# Reading a Nanobody Interface on CppA, One Variant at a Time

The target was the CppA protein from Bacillota, and the binder was a nanobody. The site posed a mixed chemical problem. Strands and loops brought several acidic side chains close to a few basic ones, and beside them lay a greasy, partly aromatic patch. A binder therefore had to place positive charge near the acids without crowding the target's own positive charges, and also had to cover the patch with side chains that tolerate burial.

Every structure and every outcome below was computed, not measured: a structure prediction model built each complex, and its own score for the interface decided whether a variant counted as stronger or weaker. Whether any of these designs binds in reality is unknown.

Target sequence: MTLFDKVVFKTPVVRVNNRDLNIAFYESTLGFKLISEENAIAIFSSWENPENTFIIEESPEYRTRAVDGTKKLAKIVVKTSKKDIEQLLARDNDFEKIFQGQNGYAFEAVSPEGDHFILHCEDNLNELKEINKPEIKKEEHYKGISHFTFESITLNVLNKEESQSFYQDLFDGQFPIHLDFQEAEGDDLQIEPNETWDIEILENQVPSDFDLLALKKAIESKGYSAYLDAKETVLVLSDLSNIEIWFQK

Starting binder sequence: QVQLVESGGSLVQPGGSLRLSCAASGRTSGIYYMGWFRQAPGKEREFVAAINWSSGSTNYADSAKGRFTLSRDNTKNTVYLQMNSLKPDDTAVYYCAAGQYRLDPRSAHYYMYWGQGTQVTVSS

In the starting model, the binder's first loop met the target's acids: Arg27 formed a salt bridge with Glu192, Ser29 hydrogen-bonded to the same residue, and Tyr32 both hydrogen-bonded to Glu57 and lay against it. In the second loop, Asn52 also hydrogen-bonded to Glu57. The long third loop covered the greasy patch, with Tyr101 and Leu103 against target residues that included Val234 and Trp246. This design was the first baseline. Each variant was compared with the best design so far, and replaced it only if it ranked better.

## 1. N52Q/R102H/H109D

This variant changed Asn52 to Gln, Arg102 to His and His109 to Asp. The result was a large predicted loss, so the baseline stayed as it was. In the baseline, Asn52 hydrogen-bonded to the target's Glu57, Arg102 rested on Ile41 and Ile55 while forming a salt bridge with Glu203, and His109 lay against Lys231. The model could not place the variant reliably, so no new contacts can be read. One likely contributor is that histidine is often uncharged, which would weaken the pairing with Glu203, but the three mutations cannot be separated.

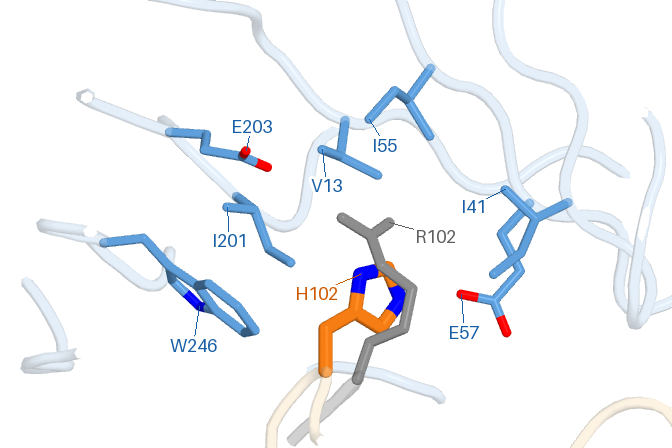
Close-up of R102H, laid onto the earlier design's pose, with the old side chain in gray, the new one in orange and target residues including Ile41, Ile55, Glu203 and Trp246 in blue. Here and below, any dashes link polar atoms that lie close in one sampled model; the text follows the consensus of the predictions, so the two can differ.

## 2. R27H/S29R/S54V

Here Arg27 became His, Ser29 became Arg and Ser54 became Val. The variant was expected to be a stronger binder, and it became the new baseline. His27 kept a hold on Glu192, now through a hydrogen bond instead of a salt bridge. Arg29 gave up serine's hydrogen bond to Glu192 and formed a salt bridge with Glu195. Val54 replaced a hydrogen bond to the backbone of Asn194 with contact against that same residue. Elsewhere, Arg102 gained a salt bridge with Glu57, His109 touched Asp229 and Tyr110 hydrogen-bonded to Thr233. The new positive charge beside Glu195 plausibly helped, though the gain belongs to the set.

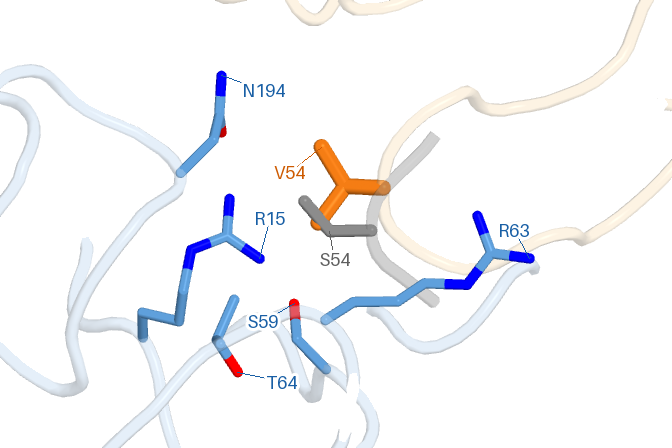
Close-up of S54V with target residues Arg15, Ser59, Arg63, Thr64 and Asn194.

## 3. S55K/G56S

Two neighbors in the second loop changed, Ser55 to Lys and Gly56 to Ser. The variant was predicted to destabilize the complex by a wide margin, and the baseline was kept. Ser55 had only grazed the target's Ala40, Glu58 and Pro60, and Gly56 had made no steady contact. No dependable placement emerged for the variant. Both new side chains are larger than the old ones, so crowding is a reasonable suspicion, but the contacts do not settle it.

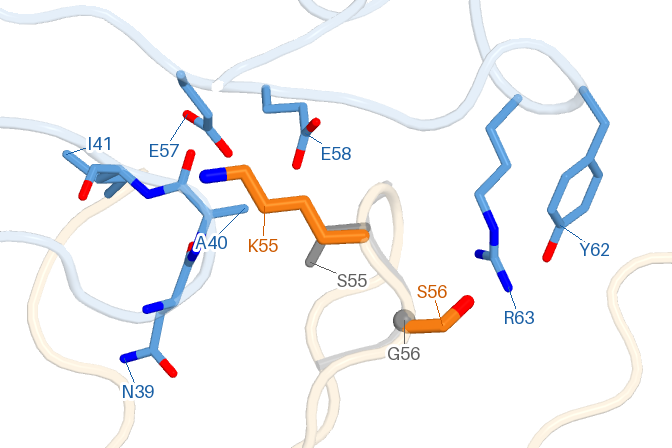
Close-up of S55K and G56S, laid onto the earlier design's pose, with target residues including Asn39, Ala40, Glu58 and Tyr62.

## 4. R29L/Y101F/L103Y

This variant replaced Arg29 with Leu, Tyr101 with Phe and Leu103 with Tyr. A large predicted loss followed, and the baseline did not change. Arg29 had formed the salt bridge with Glu195. Tyr101 had covered Tyr227, Val236, Glu244 and Trp246, and Leu103 had sat against Val234 and Trp246. The variant's own contacts could not be read with any trust. Leucine carries no charge and cannot replace the salt bridge, which may explain part of the drop.

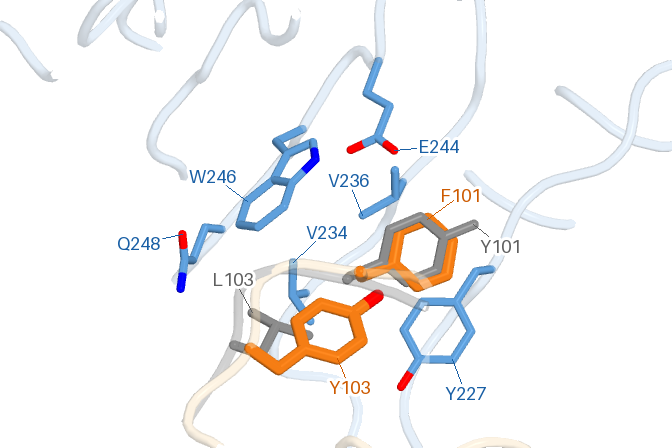
Close-up of L103Y and Y101F, laid onto the earlier design's pose, with target residues including Tyr227, Val234, Val236 and Trp246.

## 5. Y101F/L103N

Tyr101 again became Phe, this time with Leu103 changed to Asn. The variant was expected to be a much weaker binder, so the baseline held. The same patch was at stake: Tyr101 over Tyr227, Val236, Glu244 and Trp246, and Leu103 against Val234 and Trp246. The model gave no trustworthy arrangement for the replacements. Asparagine is polar and would probably be a poor partner for valine and tryptophan. The part played by Y101F remains unclear.

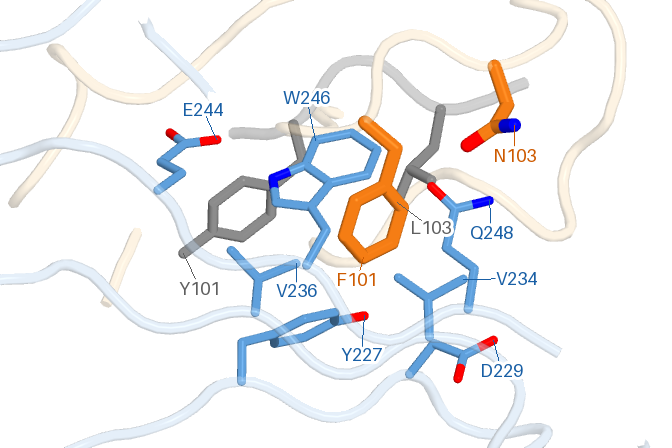
Close-up of Y101F and L103N with target residues including Tyr227, Val234, Val236 and Trp246.

## 6. Y32F/S57K/H109R

The mutations were Tyr32 to Phe, Ser57 to Lys and His109 to Arg. Together they were predicted to destabilize the complex strongly, and the baseline stayed. Tyr32 had hydrogen-bonded to Glu57 and lain against it, Ser57 had only brushed Asn39, and His109 had rested on Asp229 and Lys231. The variant's pose was too uncertain to interpret. Phenylalanine keeps the ring but lacks the hydroxyl, so the hydrogen bond to Glu57 was probably lost.

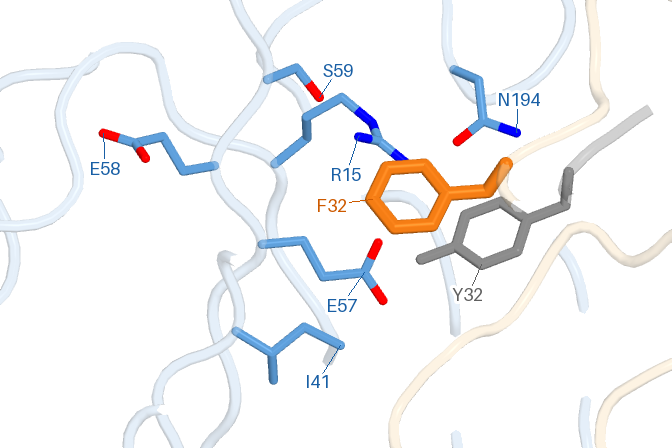
Close-up of Y32F with target residues including Arg15, Ile41, Glu57 and Asn194.

## 7. Y32K/G56Y/Y110I

Tyr32 became Lys, Gly56 became Tyr and Tyr110 became Ile. The outcome was another large predicted loss, with no change of baseline. Before the change, Tyr32 held Glu57, Gly56 touched nothing steadily, and Tyr110 lay against Asp229 and Val234 while hydrogen-bonding to Thr233. The new contacts could not be determined. A lysine might have been expected to suit Glu57, so charge alone does not account for the result. The bulk of tyrosine in place of glycine may have been hard to accommodate.

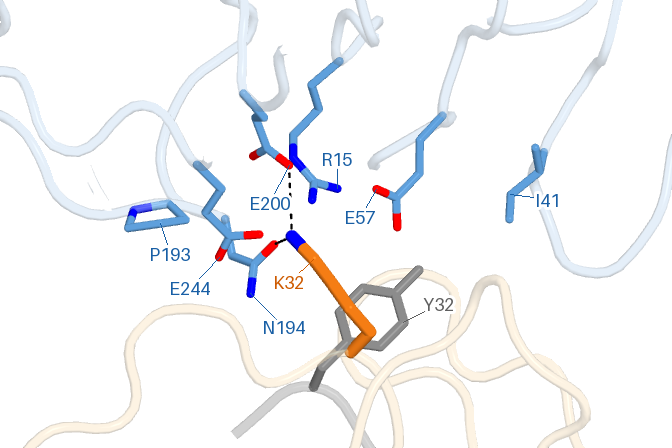
Close-up of Y32K with target residues including Arg15, Glu57, Asn194 and Glu200.

## 8. Y32T/V54I

This variant paired Tyr32 to Thr with Val54 to Ile. It was expected to bind far more weakly, and the baseline was retained. Tyr32 had made its hydrogen bond and its contact with Glu57, while Val54 had sat against Asn194. Neither replacement could be placed reliably. Threonine can still hydrogen-bond but is much smaller than tyrosine and has no ring, so it probably could not cover Glu57 in the same way. The isoleucine change was modest, yet it cannot be cleared of blame.

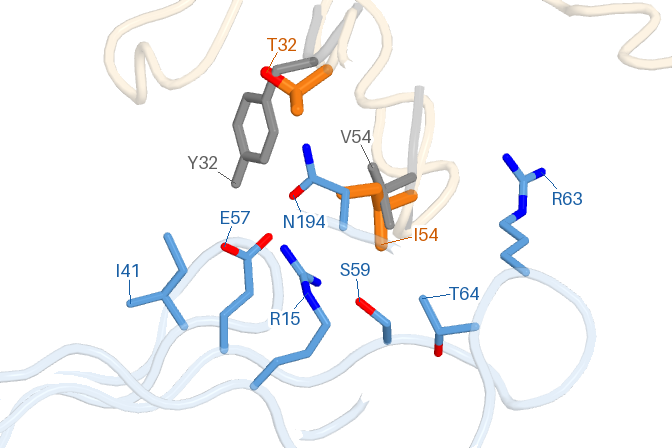
Close-up of V54I and Y32T, laid onto the earlier design's pose, with target residues including Glu57, Arg63 and Asn194.

## 9. G30D/Y32N/V54S

Gly30 became Asp, Tyr32 became Asn and Val54 returned to the Ser of the starting design. The predicted loss was large, and the baseline survived. Gly30 had made no steady contact, Tyr32 had engaged Glu57, and Val54 had rested on Asn194. The model again offered no arrangement worth reading. Asparagine is polar but lacks tyrosine's ring, so the broad contact with Glu57 was probably reduced.

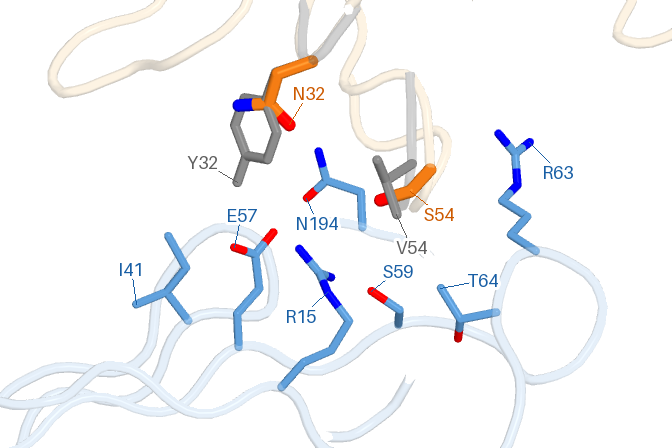
Close-up of V54S and Y32N, laid onto the earlier design's pose, with target residues including Glu57, Arg63 and Asn194.

## 10. M34V/G99I/M112Q

The mutations were Met34 to Val, Gly99 to Ile and Met112 to Gln. They brought a large predicted gain, and this variant became the baseline. Positions 34 and 99 made no steady target contact before or after, and Gln112 kept methionine's place against Tyr227. The visible changes lay elsewhere in the third loop: Leu103 now reached Tyr227, His109 formed a backbone-to-backbone hydrogen bond with Ala230, and the backbone of Tyr110 hydrogen-bonded to Tyr227, while Tyr110's bond to Thr233 disappeared. The mutated residues' own contacts do not explain the gain. An indirect effect on the loop's shape is possible.

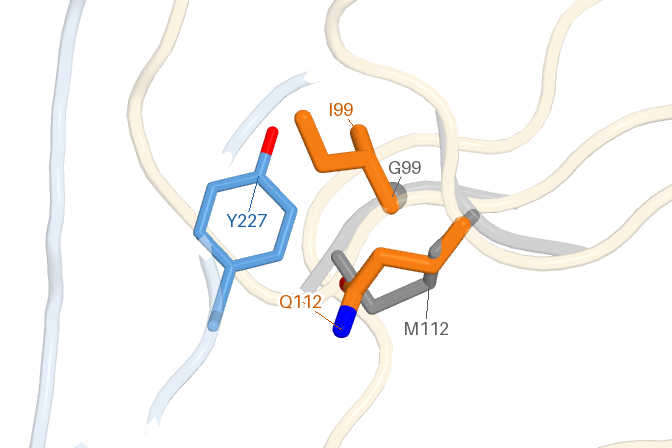
Close-up of M112Q and G99I with target residue Tyr227.

## 11. R102H/H109Y

Arg102 became His and His109 became Tyr. The variant was predicted to destabilize the complex badly, leaving the baseline in place. Arg102 had been resting on Ile41 and forming a salt bridge with Glu57. His109 had touched Asp229 and Lys231 and shared the backbone hydrogen bond with Ala230. The variant's placement was too doubtful to show what replaced these contacts. As histidine is often neutral, a weaker pairing with Glu57 is a fair inference, although H109Y may have contributed.

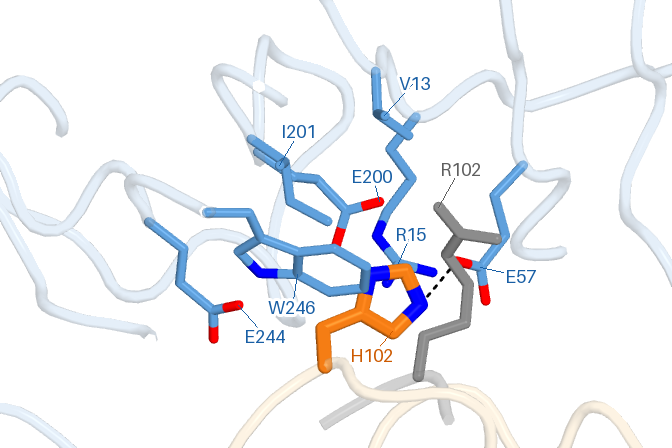
Close-up of R102H with target residues including Arg15, Glu57, Glu200 and Trp246.

## 12. Y101P/L103Y/H109N

This variant changed Tyr101 to Pro, Leu103 to Tyr and His109 to Asn. It suffered a large predicted loss, and the baseline remained. This time contacts could be read, and the binder had shifted on the target. Pro101 still met Tyr227, Val236 and Trp246, and added Val234. Tyr103 exchanged Tyr227 and Val234 for Val13, Ile41, Ile55 and Ile201, kept Trp246 and hydrogen-bonded to Glu203. Asn109 merely skimmed Asn39. The shift cost His27 its bond to Glu192, Val54 its contact with Asn194 and Tyr110 its backbone bond to Tyr227. The new contacts apparently did not repay those losses.

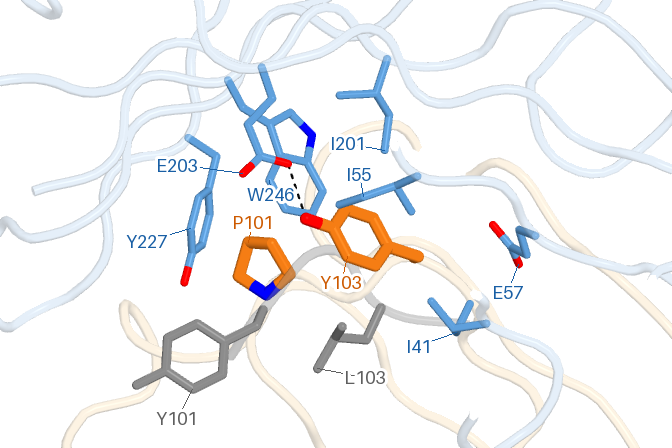
Close-up of L103Y and Y101P, with the old binder laid onto the new pose and target residues including Ile41, Ile201, Glu203 and Trp246.

## 13. R29Q/Y32L

Arg29 became Gln and Tyr32 became Leu. The variant was expected to be a far weaker binder, so the baseline stood. Arg29 had formed a salt bridge with Glu195 and a backbone hydrogen bond to Arg63, despite the like charge of that arginine nearby. Gln29 only skimmed Glu192 and Glu195. Leu32 made no steady contact, where Tyr32 had held Glu57. Arg102 did come to rest on Glu57, but that was little compensation. Neutral glutamine cannot form a salt bridge, and leucine's side chain cannot hydrogen-bond, which fits the loss.

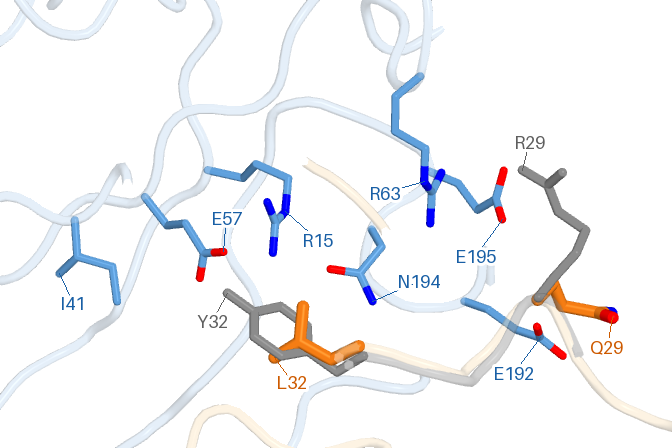
Close-up of Y32L and R29Q with target residues including Glu57, Arg63, Glu192 and Glu195.

## 14. S57I/R102K

Ser57 became Ile and Arg102 became Lys. The pair gave a predicted gain, and the variant became the baseline. Ser57 had made no steady contact, whereas Ile57 lay against Asn39 and Ala40. Lys102 kept the salt bridge with Glu57, added one with Glu200, hydrogen-bonded to Asn194 and rested on Ile201 and Trp246 in place of Ile41. It also sat near the like charge of Arg15. Keeping a positive charge among the acids probably mattered, but the two mutations were not tested apart.

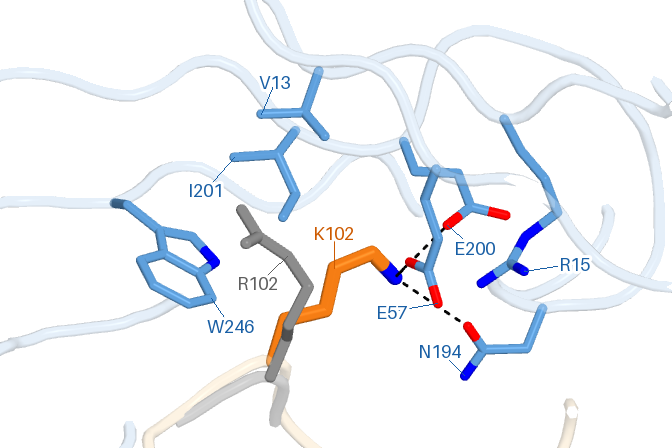
Close-up of R102K with target residues including Arg15, Glu57, Asn194 and Glu200.

## 15. Y33D/Y101E/H109Y

Tyr33 became Asp, Tyr101 became Glu and His109 became Tyr. The variant was predicted to destabilize the complex severely, and the baseline was unchanged. Tyr33 had only skimmed Asn39, Tyr101 had covered Tyr227, Val236, Glu244 and Trp246, and His109 had kept its contacts with Asp229, Lys231 and Ala230. No reliable pose replaced them. A negative charge at position 101 would face both a greasy patch and the acidic Glu244, a likely source of trouble.

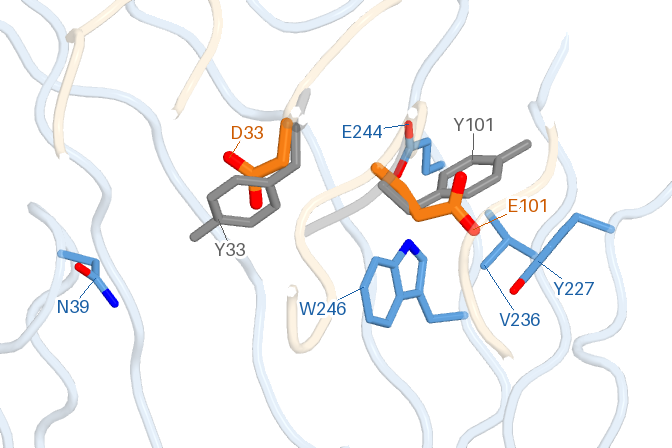
Close-up of Y101E and Y33D, laid onto the earlier design's pose, with target residues including Asn39, Tyr227, Glu244 and Trp246.

## The design that ranked best

The best design overall was the S57I/R102K variant, which also carried the mutations accepted before it: R27H/S29R/S54V and M34V/G99I/M112Q. It showed a large predicted gain over the starting design, with a confidently modeled interface.

Final binder sequence: QVQLVESGGSLVQPGGSLRLSCAASGHTRGIYYVGWFRQAPGKEREFVAAINWVSGITNYADSAKGRFTLSRDNTKNTVYLQMNSLKPDDTAVYYCAAIQYKLDPRSAHYYQYWGQGTQVTVSS

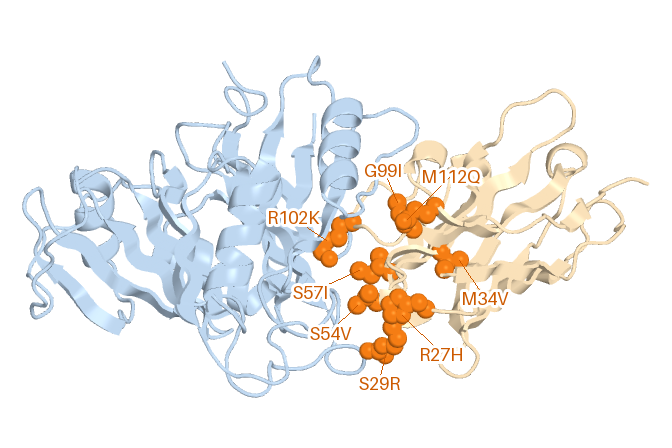
The whole final complex, with the target in pale blue, the binder in pale orange and the side chains that differ from the start shown as orange spheres.

## What this target wants from a binder

The predictions favor positive charge placed among the target's acids. At position 29, Arg paired with Glu195, and variants with Leu or Gln there fell. At position 102, both Arg and Lys served, while both variants with His fell. Tyr32 seems best left alone: Phe, Lys, Thr, Asn and Leu all appeared in losing variants, which suggests that Glu57 wants a ring and a hydrogen bond together.

Over the patch formed by Tyr227, Val234, Val236 and Trp246, the predictions favor Tyr101 and Leu103. Phe, Pro and Glu at 101, and Tyr and Asn at 103, all came with large losses. His109 also looks worth keeping, since Asp, Arg, Tyr and Asn each failed there in company. In the second loop, a modest greasy side chain at 54 and at 57 accompanied gains, whereas S55K/G56S argues for leaving those two small residues alone.

Nearly all of this keeps some doubt, because every variant carried more than one mutation. The safest reading is to preserve Tyr32, Tyr101, Leu103 and His109, keep positive charge at 29 and 102, and avoid negative charge over the greasy patch. Testing single mutations would show which of these positions truly carry the predicted interface.